# Varying a minibinder against head decoration protein

The target is head decoration protein from Eubacteriales.

Target sequence: MGTYVNKIDGKTRPNFLASEIGLVQKTRLIPDTMGAEDGTRKIVKAGTVFPANDQTAQGIVFEDVDVTYGDRIASVIVAGRIYKNRLPAEPVAGTGESDSAVIALQKSGIVFEDAPETTRA

Starting binder sequence: SHSLRLAFELLNSVGQWAEAEGMDAEQVVKDFIAIFIKNAPGAKTPEQALLYFKKNPDKADKVMEKLAKKHGMDEDSENQLKLALNRQIAQ

The predicted pose of the binder on its target:
Amino acid sequence: MGTYVNKIDGKTRPNFLASEIGLVQKTRLIPDTMGAEDGTRKIVKAGTVFPANDQTAQGIVFEDVDVTYGDRIASVIVAGRIYKNRLPAEPVAGTGESDSAVIALQKSGIVFEDAPETTRA
Amino acid sequence: SHSLRLAFELLNSVGQWAEAEGMDAEQVVKDFIAIFIKNAPGAKTPEQALLYFKKNPDKADKVMEKLAKKHGMDEDSENQLKLALNRQIAQ
Repeated sequence: MGTYVNKIDGKTRPNFLASEIGLVQKTRLIPDTMGAEDGTRKIVKAGTVFPANDQTAQGIVFEDVDVTYGDRIASVIVAGRIYKNRLPAEPVAGTGESDSAVIALQKSGIVFEDAPETTRA
Repeated sequence: SHSLRLAFELLNSVGQWAEAEGMDAEQVVKDFIAIFIKNAPGAKTPEQALLYFKKNPDKADKVMEKLAKKHGMDEDSENQLKLALNRQIAQ
């Protein structure tokens, strides 16, 4: 797979999308507190559970978001089919609704699938 | 000052949101500034308006309600803009 993607629409298709059918994205404020240090940058990785990997989960961040200098506006997947094993951290399964990101995301409209072994990022 | 920087970041967030939603970001930001100042007694600048709402945080949501009404934004969009403003107020 090439390392460059077409930027005409300003987006790259994430490899954790199982399908574009039924995909719903919402514009969300991404708090800089979600960012992880990456050299001199602070980045929220594509595939991060939003707003937290717990029972408050609402969706999956669509693309990398640079929050080095503050909160940013970005796209969050709120419904669609996701390969959970391709996310940078798998959604927390928990013990039930009170502590599960998996349940919260499924209620939002996310369907988790297993990626085929031959599919590579 | 820090308040001036926070006010600038707020305007940037409003503009980024408008652009992401396919709206006229320049017009949305212009309208936000007007509403923001108008609803902050004594304010003449966005910084002064932000300072007012830091002291009166319970009054901040109305700003974004008026902006959303002016531009026909849905409840979800209105709530995201309220979050952006309230985060700047809290800093």

All structures and outcomes here are computed predictions rather than measurements, so real binding may differ.

## Design 1: W17->F

Problem: Is the W17->F variant predicted to retain less affinity than its parent, the starting binder?

Solution: No, it is predicted to hold far more. On binder helix 1, tryptophan rests against target I73. Phenylalanine keeps that contact and adds target T27, while binder Q16 gains a hydrogen bond to the I73 backbone. The smaller ring probably fits these strand residues better. This design becomes the parent, the best so far and the base for further substitutions.

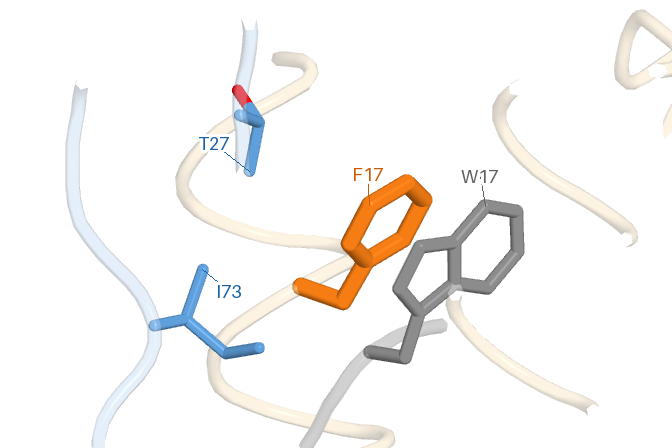
W17->F beside target T27 and I73, with the old side chain gray, the new one orange and target residues blue. Here and below, any dashes link polar atoms that lie close in one sampled model; only those that persist from model to model count as bonds in the text.

## Design 2: Q80->E

Problem: Where does Q80->E land relative to the parent in predicted binding?

Solution: Below it. On binder helix 5, glutamine lies against target R28 and hydrogen-bonds to the backbone of target L29. Glutamate keeps both interactions and adds a salt bridge to R28, so the contacts do not explain the decline. The parent keeps Q80.

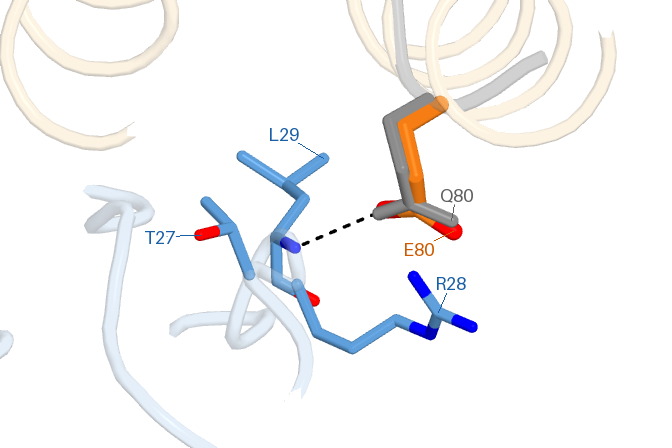
Q80->E with target T27, R28 and L29.

## Design 3: R87->K

Problem: Is the binder expected to bind more tightly with R87->K?

Solution: No, predicted binding is far weaker. The helix 5 arginine touches target P31 and D71 and forms salt bridges with target D32 and D71. Lysine keeps only the D71 bridge. The binder shifts, losing its Q16 hydrogen bond and its L83 contact with target L29. Arginine's broad charged tip seems to span these acids in a way lysine cannot. R87 stays.

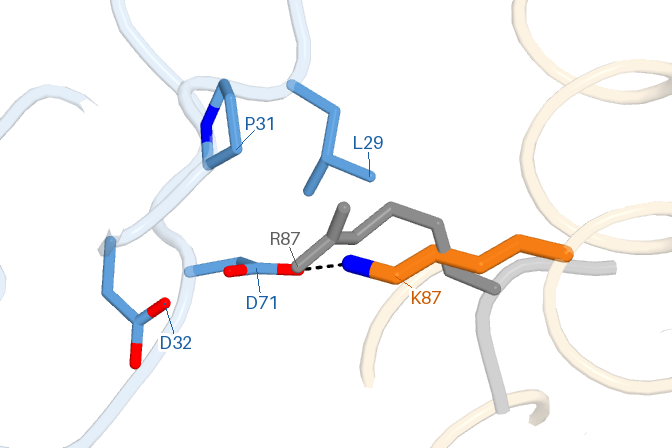
R87->K with target P31, D32 and D71.

## Design 4: N12->S and L83->G

Problem: Do N12->S and L83->G make a tighter or a looser binder in the model?

Solution: Far looser. In the parent, N12 on helix 1 grazes target R72, and L83 on helix 5 sits against target L29. The variant cannot be placed reliably on the target. Glycine removes a hydrophobic side chain and tends to destabilize helices, a plausible cause, but neither substitution is tested alone. Both are dropped.

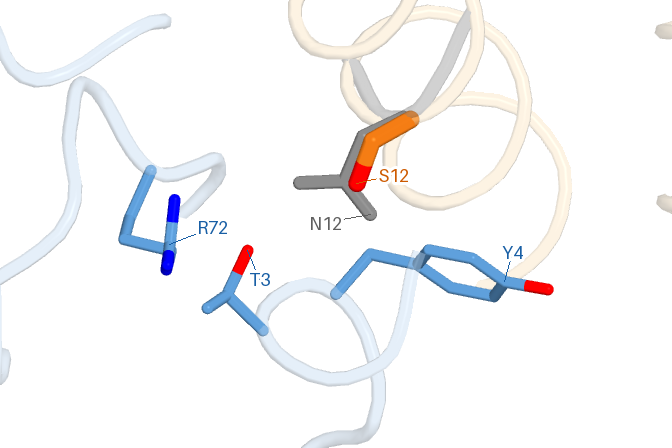
N12->S overlaid on the parent's pose, near target T3, Y4 and R72.

## Design 5: E9->D and N12->F

Problem: Would a binder carrying E9->D and N12->F be expected to lose grip?

Solution: No, its predicted grip stays about the same. On helix 1, shortening E9 gives up a salt bridge with target R72 and leaves a faint touch on target Y69. Binder F12 settles against R72, which asparagine only brushes, and binder A84 gains contact with target L29. Gains and losses may cancel. The parent is unchanged.

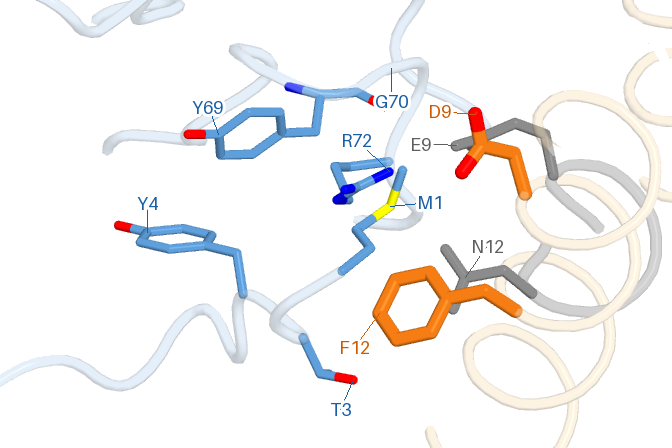
E9->D and N12->F with target Y69, G70 and R72.

## Design 6: F17->T

Problem: Is predicted binding better after F17->T, or not?

Solution: It is far worse. The parent's ring covers target T27 and I73, whereas the threonine variant has no dependable modelled position. A small, polar side chain probably cannot fill the same space. F17 stays.

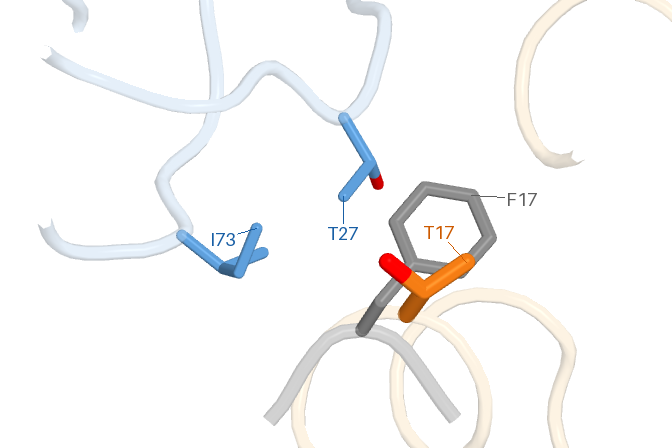
F17->T overlaid on the parent's pose, beside target T27 and I73.

## Design 7: Q16->E

Problem: Does Q16->E leave the binder with less predicted affinity?

Solution: No, the model gives it more. Like glutamine, this helix 1 glutamate touches target I73 and hydrogen-bonds to its backbone. It also lies along target R72 and forms a salt bridge with it, so a negative charge may suit this spot. This design becomes the parent.

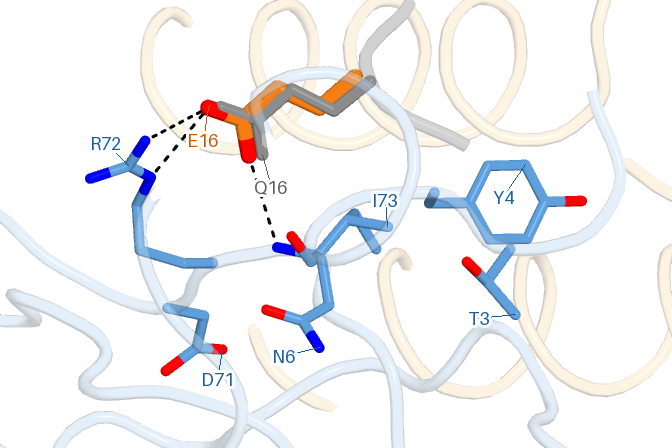
Q16->E with target R72 and I73.

## Design 8: Q80->V

Problem: Where does the model place Q80->V relative to the parent?

Solution: About level. Valine still leans on target R28 but loses glutamine's hydrogen bond to the target L29 backbone, and binder E16 sits less closely against target R72. That hydrogen bond appears dispensable here. The parent keeps Q80.

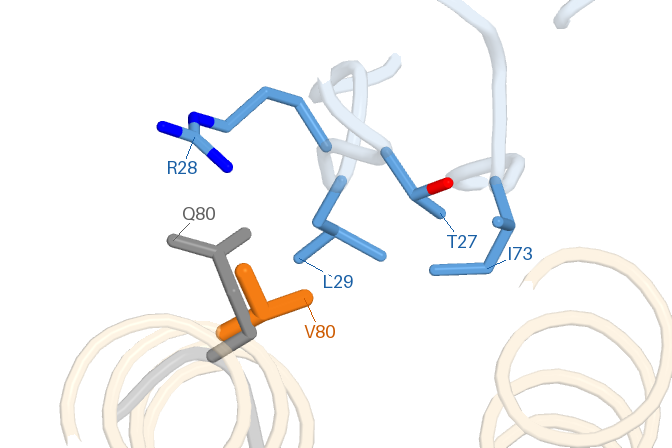
Q80->V with target R28 and L29.

## Design 9: E9->N and S13->I

Problem: With E9->N and S13->I, is the binder predicted to bind more tightly?

Solution: Yes, modelled binding is tighter. On helix 1, S13 only skims target L29, D71 and I73, while isoleucine nestles against them all. Binder A20 also gains contact with target T27. Position 9 just grazes target Y69 and G70, both in this parent and afterward. Added hydrophobic bulk at 13 is the likelier explanation, though no design isolates it. Both substitutions enter the parent.

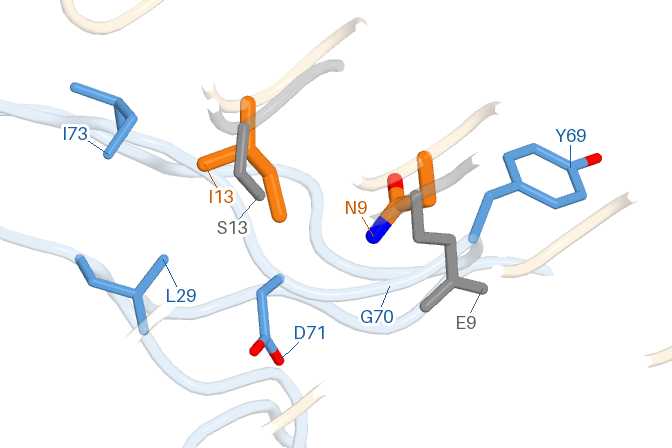
S13->I and E9->N with target L29, Y69, G70, D71 and I73.

## Design 10: R87->I

Problem: Is the R87->I variant a tighter or a looser binder in the prediction?

Solution: Much looser. Isoleucine gives up arginine's contacts with target P31, D32 and D71 and scarcely reaches target L29. Binder I13, A20 and A84 also lose their respective contacts with target D71, T27 and L29. A short, uncharged side chain seems a poor match for this acidic patch. R87 stays.

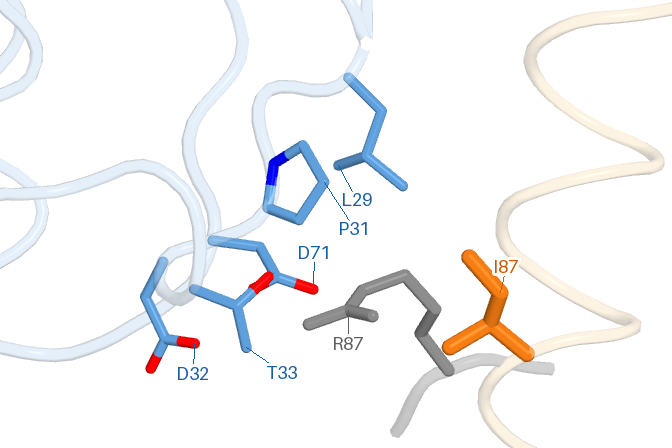
R87->I with target L29, P31, D32 and D71.

## Design 11: F17->D

Problem: If the F17->D variant were made, would it be expected to lose grip?

Solution: Yes, its predicted grip loosens sharply. With the ring gone from target T27 and I73, the model finds no trustworthy arrangement for the complex. Aspartate is small and costly to bury, and together with the threonine result this suggests a need for nonpolar bulk. The parent keeps F17.

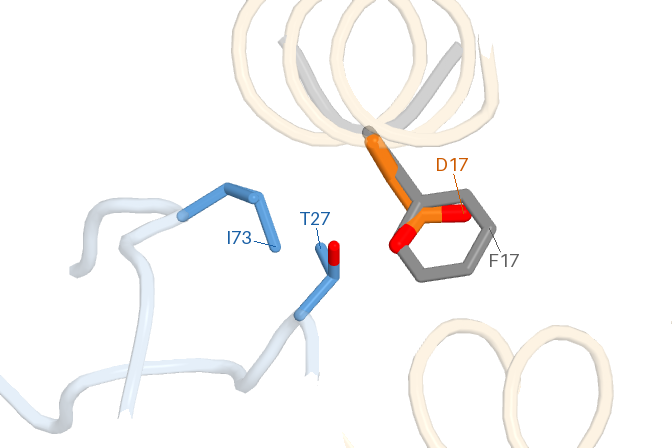
F17->D overlaid on the parent's pose, beside target T27 and I73.

## Design 12: E21->D and D76->S

Problem: Does computed binding improve after E21->D and D76->S?

Solution: No, it gets far worse. On helix 1, E21 hydrogen-bonds to target T27, which the shorter aspartate hardly reaches. On helix 5, D76 forms a salt bridge with target R28, which neutral serine merely brushes. Either loss could matter, and this design cannot separate them. Neither substitution is kept.

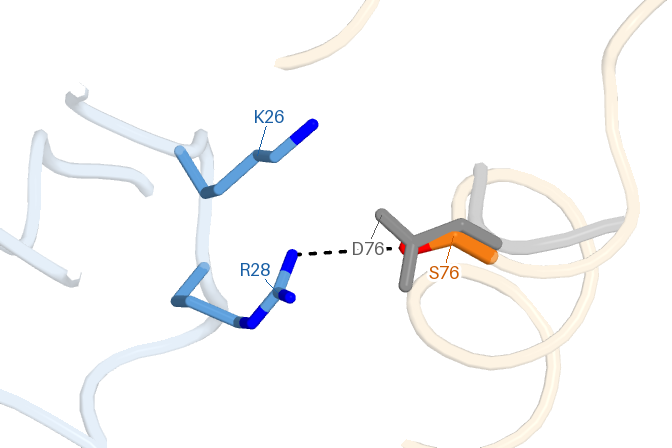
D76->S with target K26 and R28.

## Design 13: R87->K

Problem: Now that the parent carries N9, I13 and E16, does R87->K retain less predicted affinity?

Solution: Yes, the model gives it less, though the drop is milder than in design 3. Lysine again pairs with target D71 but lets go of target P31 and D32. The binder's I13, A20 and A84 lose the same contacts as in design 10. Positive charge alone appears insufficient, and R87 remains.

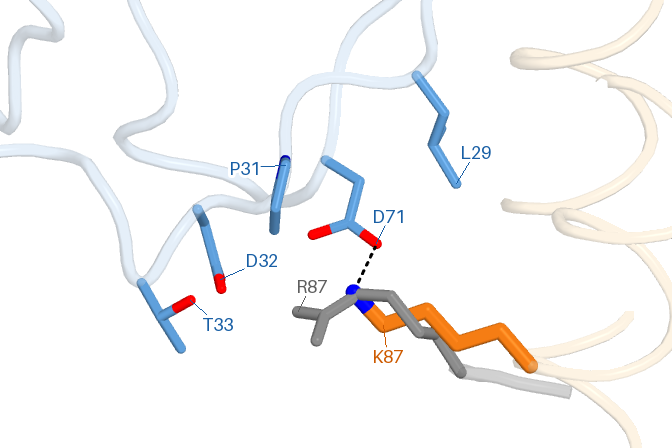
R87->K with target P31, D32, T33 and D71.

## Design 14: A20->L and R87->L

Problem: Do A20->L and R87->L tighten or loosen modelled binding?

Solution: They loosen it greatly. On helix 1, L20 extends alanine's contact with target T27 to target I73 and A74. Binder L87, however, forfeits the salt bridges and only skims target L29 and D71. Binder I13 and E16 also lose packing against target D71 and R72, respectively. The missing arginine probably outweighs any benefit at 20, whose own effect is unknown. The parent stands.

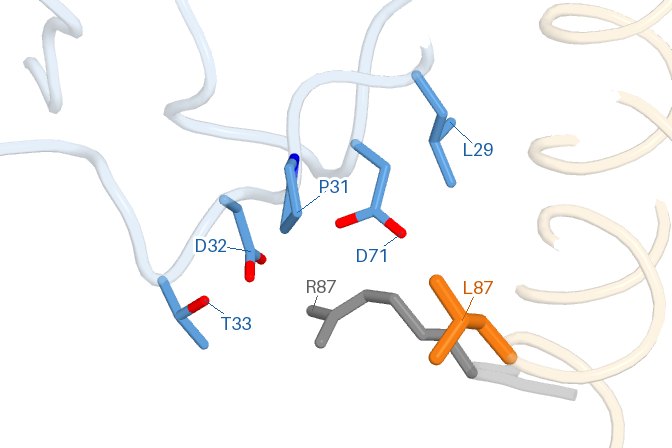
R87->L with target L29, P31, D32 and D71.

## Design 15: N9->R and K30->M

Problem: Is tighter binding predicted with N9->R and K30->M?

Solution: No, predicted binding is essentially unchanged. Where asparagine grazes the target loop at Y69 and G70, arginine rests on Y69 and hydrogen-bonds to its backbone. It also brings positive charge near target R72, which may offset the gain. Position 30, on binder helix 2, makes no lasting target contact either way. Neither substitution is kept.

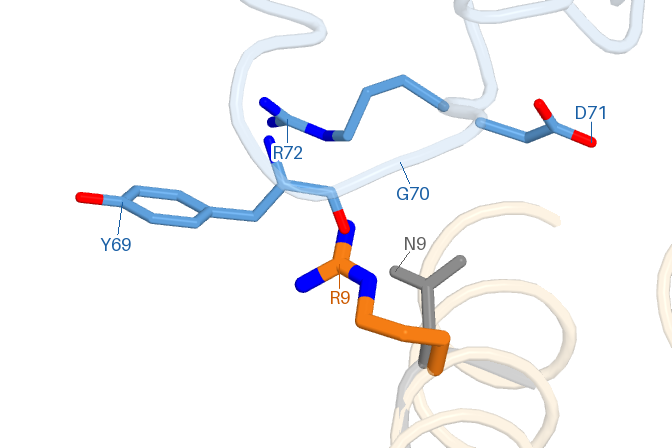
N9->R with target Y69, G70 and R72.

## Design 16: E16->D and Q88->H

Problem: Is the variant with E16->D and Q88->H expected to be tighter or looser?

Solution: Neither, as its computed affinity roughly matches the parent's. Binder D16 still touches target I73 but loses the backbone hydrogen bond and the interactions with target R72. Binder N9 gains a hydrogen bond to the backbone of target D71, a residue that position 88 on helix 5 only brushes before and after. The new bond may compensate, or the R72 salt bridge may be less important than it looks. The parent is unchanged.

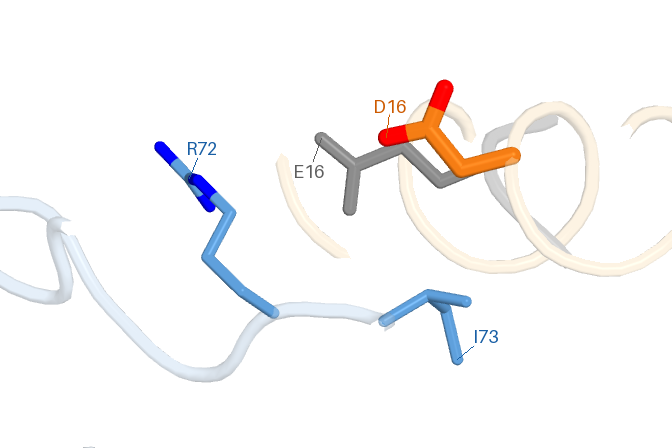
E16->D with target R72 and I73.

## Design 17: L83->F and R87->M

Problem: Would L83->F and R87->M cost the binder grip, according to the model?

Solution: Yes, a great deal. Binder F83 meets target L29 just as leucine does. Binder M87 makes no salt bridges and only glances off target L29, P31 and D71, while binder I13 loses its D71 contact. The other designs point toward position 87 as the cause, although F83 is not tested separately. Both substitutions are dropped.

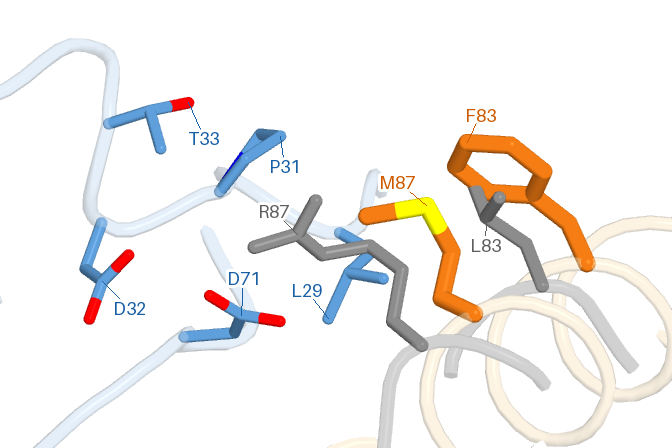
R87->M and L83->F with target L29, P31, D32 and D71.

## Design 18: A20->K and A84->I

Problem: Is predicted binding better after A20->K and A84->I, or not?

Solution: It is worse. Binder K20 keeps target T27, adds target I73 and hydrogen-bonds to target S75, and binder E21 gains packing against T27. On helix 5, I84 touches target L29 as alanine does. Meanwhile, binder I13 loses L29, and binder E16 sits less closely against target R72. The larger side chains may disturb the surrounding fit, but neither can be singled out. The parent stands.

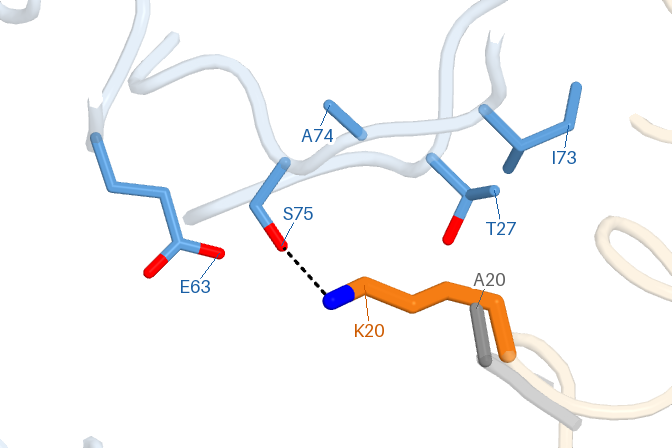
A20->K with target T27, I73 and S75.

## What this target wants from a binder

The best overall is design 9, which carries E9->N, S13->I, Q16->E and W17->F. It is predicted to bind far better than the start, with a confidently modelled interface.

Final binder sequence: SHSLRLAFNLLNIVGEFAEAEGMDAEQVVKDFIAIFIKNAPGAKTPEQALLYFKKNPDKADKVMEKLAKKHGMDEDSENQLKLALNRQIAQ

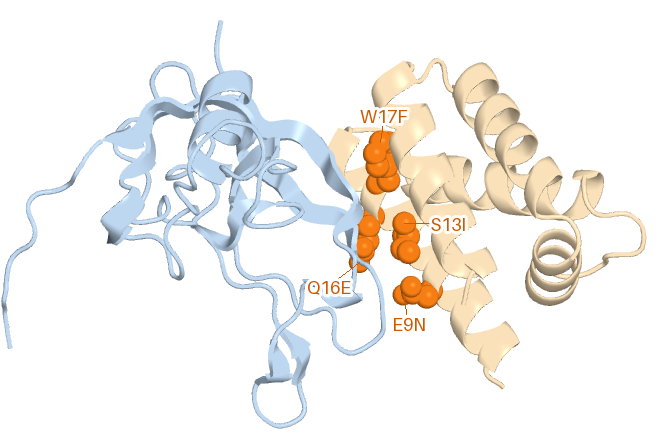
The final complex, with the target pale blue, the binder pale orange and side chains that differ from the start as orange spheres.

The predictions favor nonpolar side chains from binder helices 1 and 5 covering target T27, L29 and I73. Phenylalanine at 17 has the clearest support, faring far better than tryptophan, threonine or aspartate. Isoleucine at 13 and leucine at 83 appear to complete the patch, with alanines at 20 and 84 beside them, though that evidence comes from paired substitutions.

Around this patch, the predictions favor well-placed polar groups. Arginine at binder position 87 reaches target D32 and D71, and every design that replaces it falls behind. An acid suits position 16, near target R72, with glutamate ahead of glutamine and aspartate tolerated alongside H88. Binder E21 and D76, facing target T27 and R28, are best retained. Position 9 seems permissive, and position 80 accepts glutamine or valine.

The predictions argue against small polar residues at 17, glutamate at 80, the pairing of S12 with G83, and the pairing of K20 with I84. An added contact does not guarantee better modelled binding, so each substitution is best judged by its effect on the whole interface.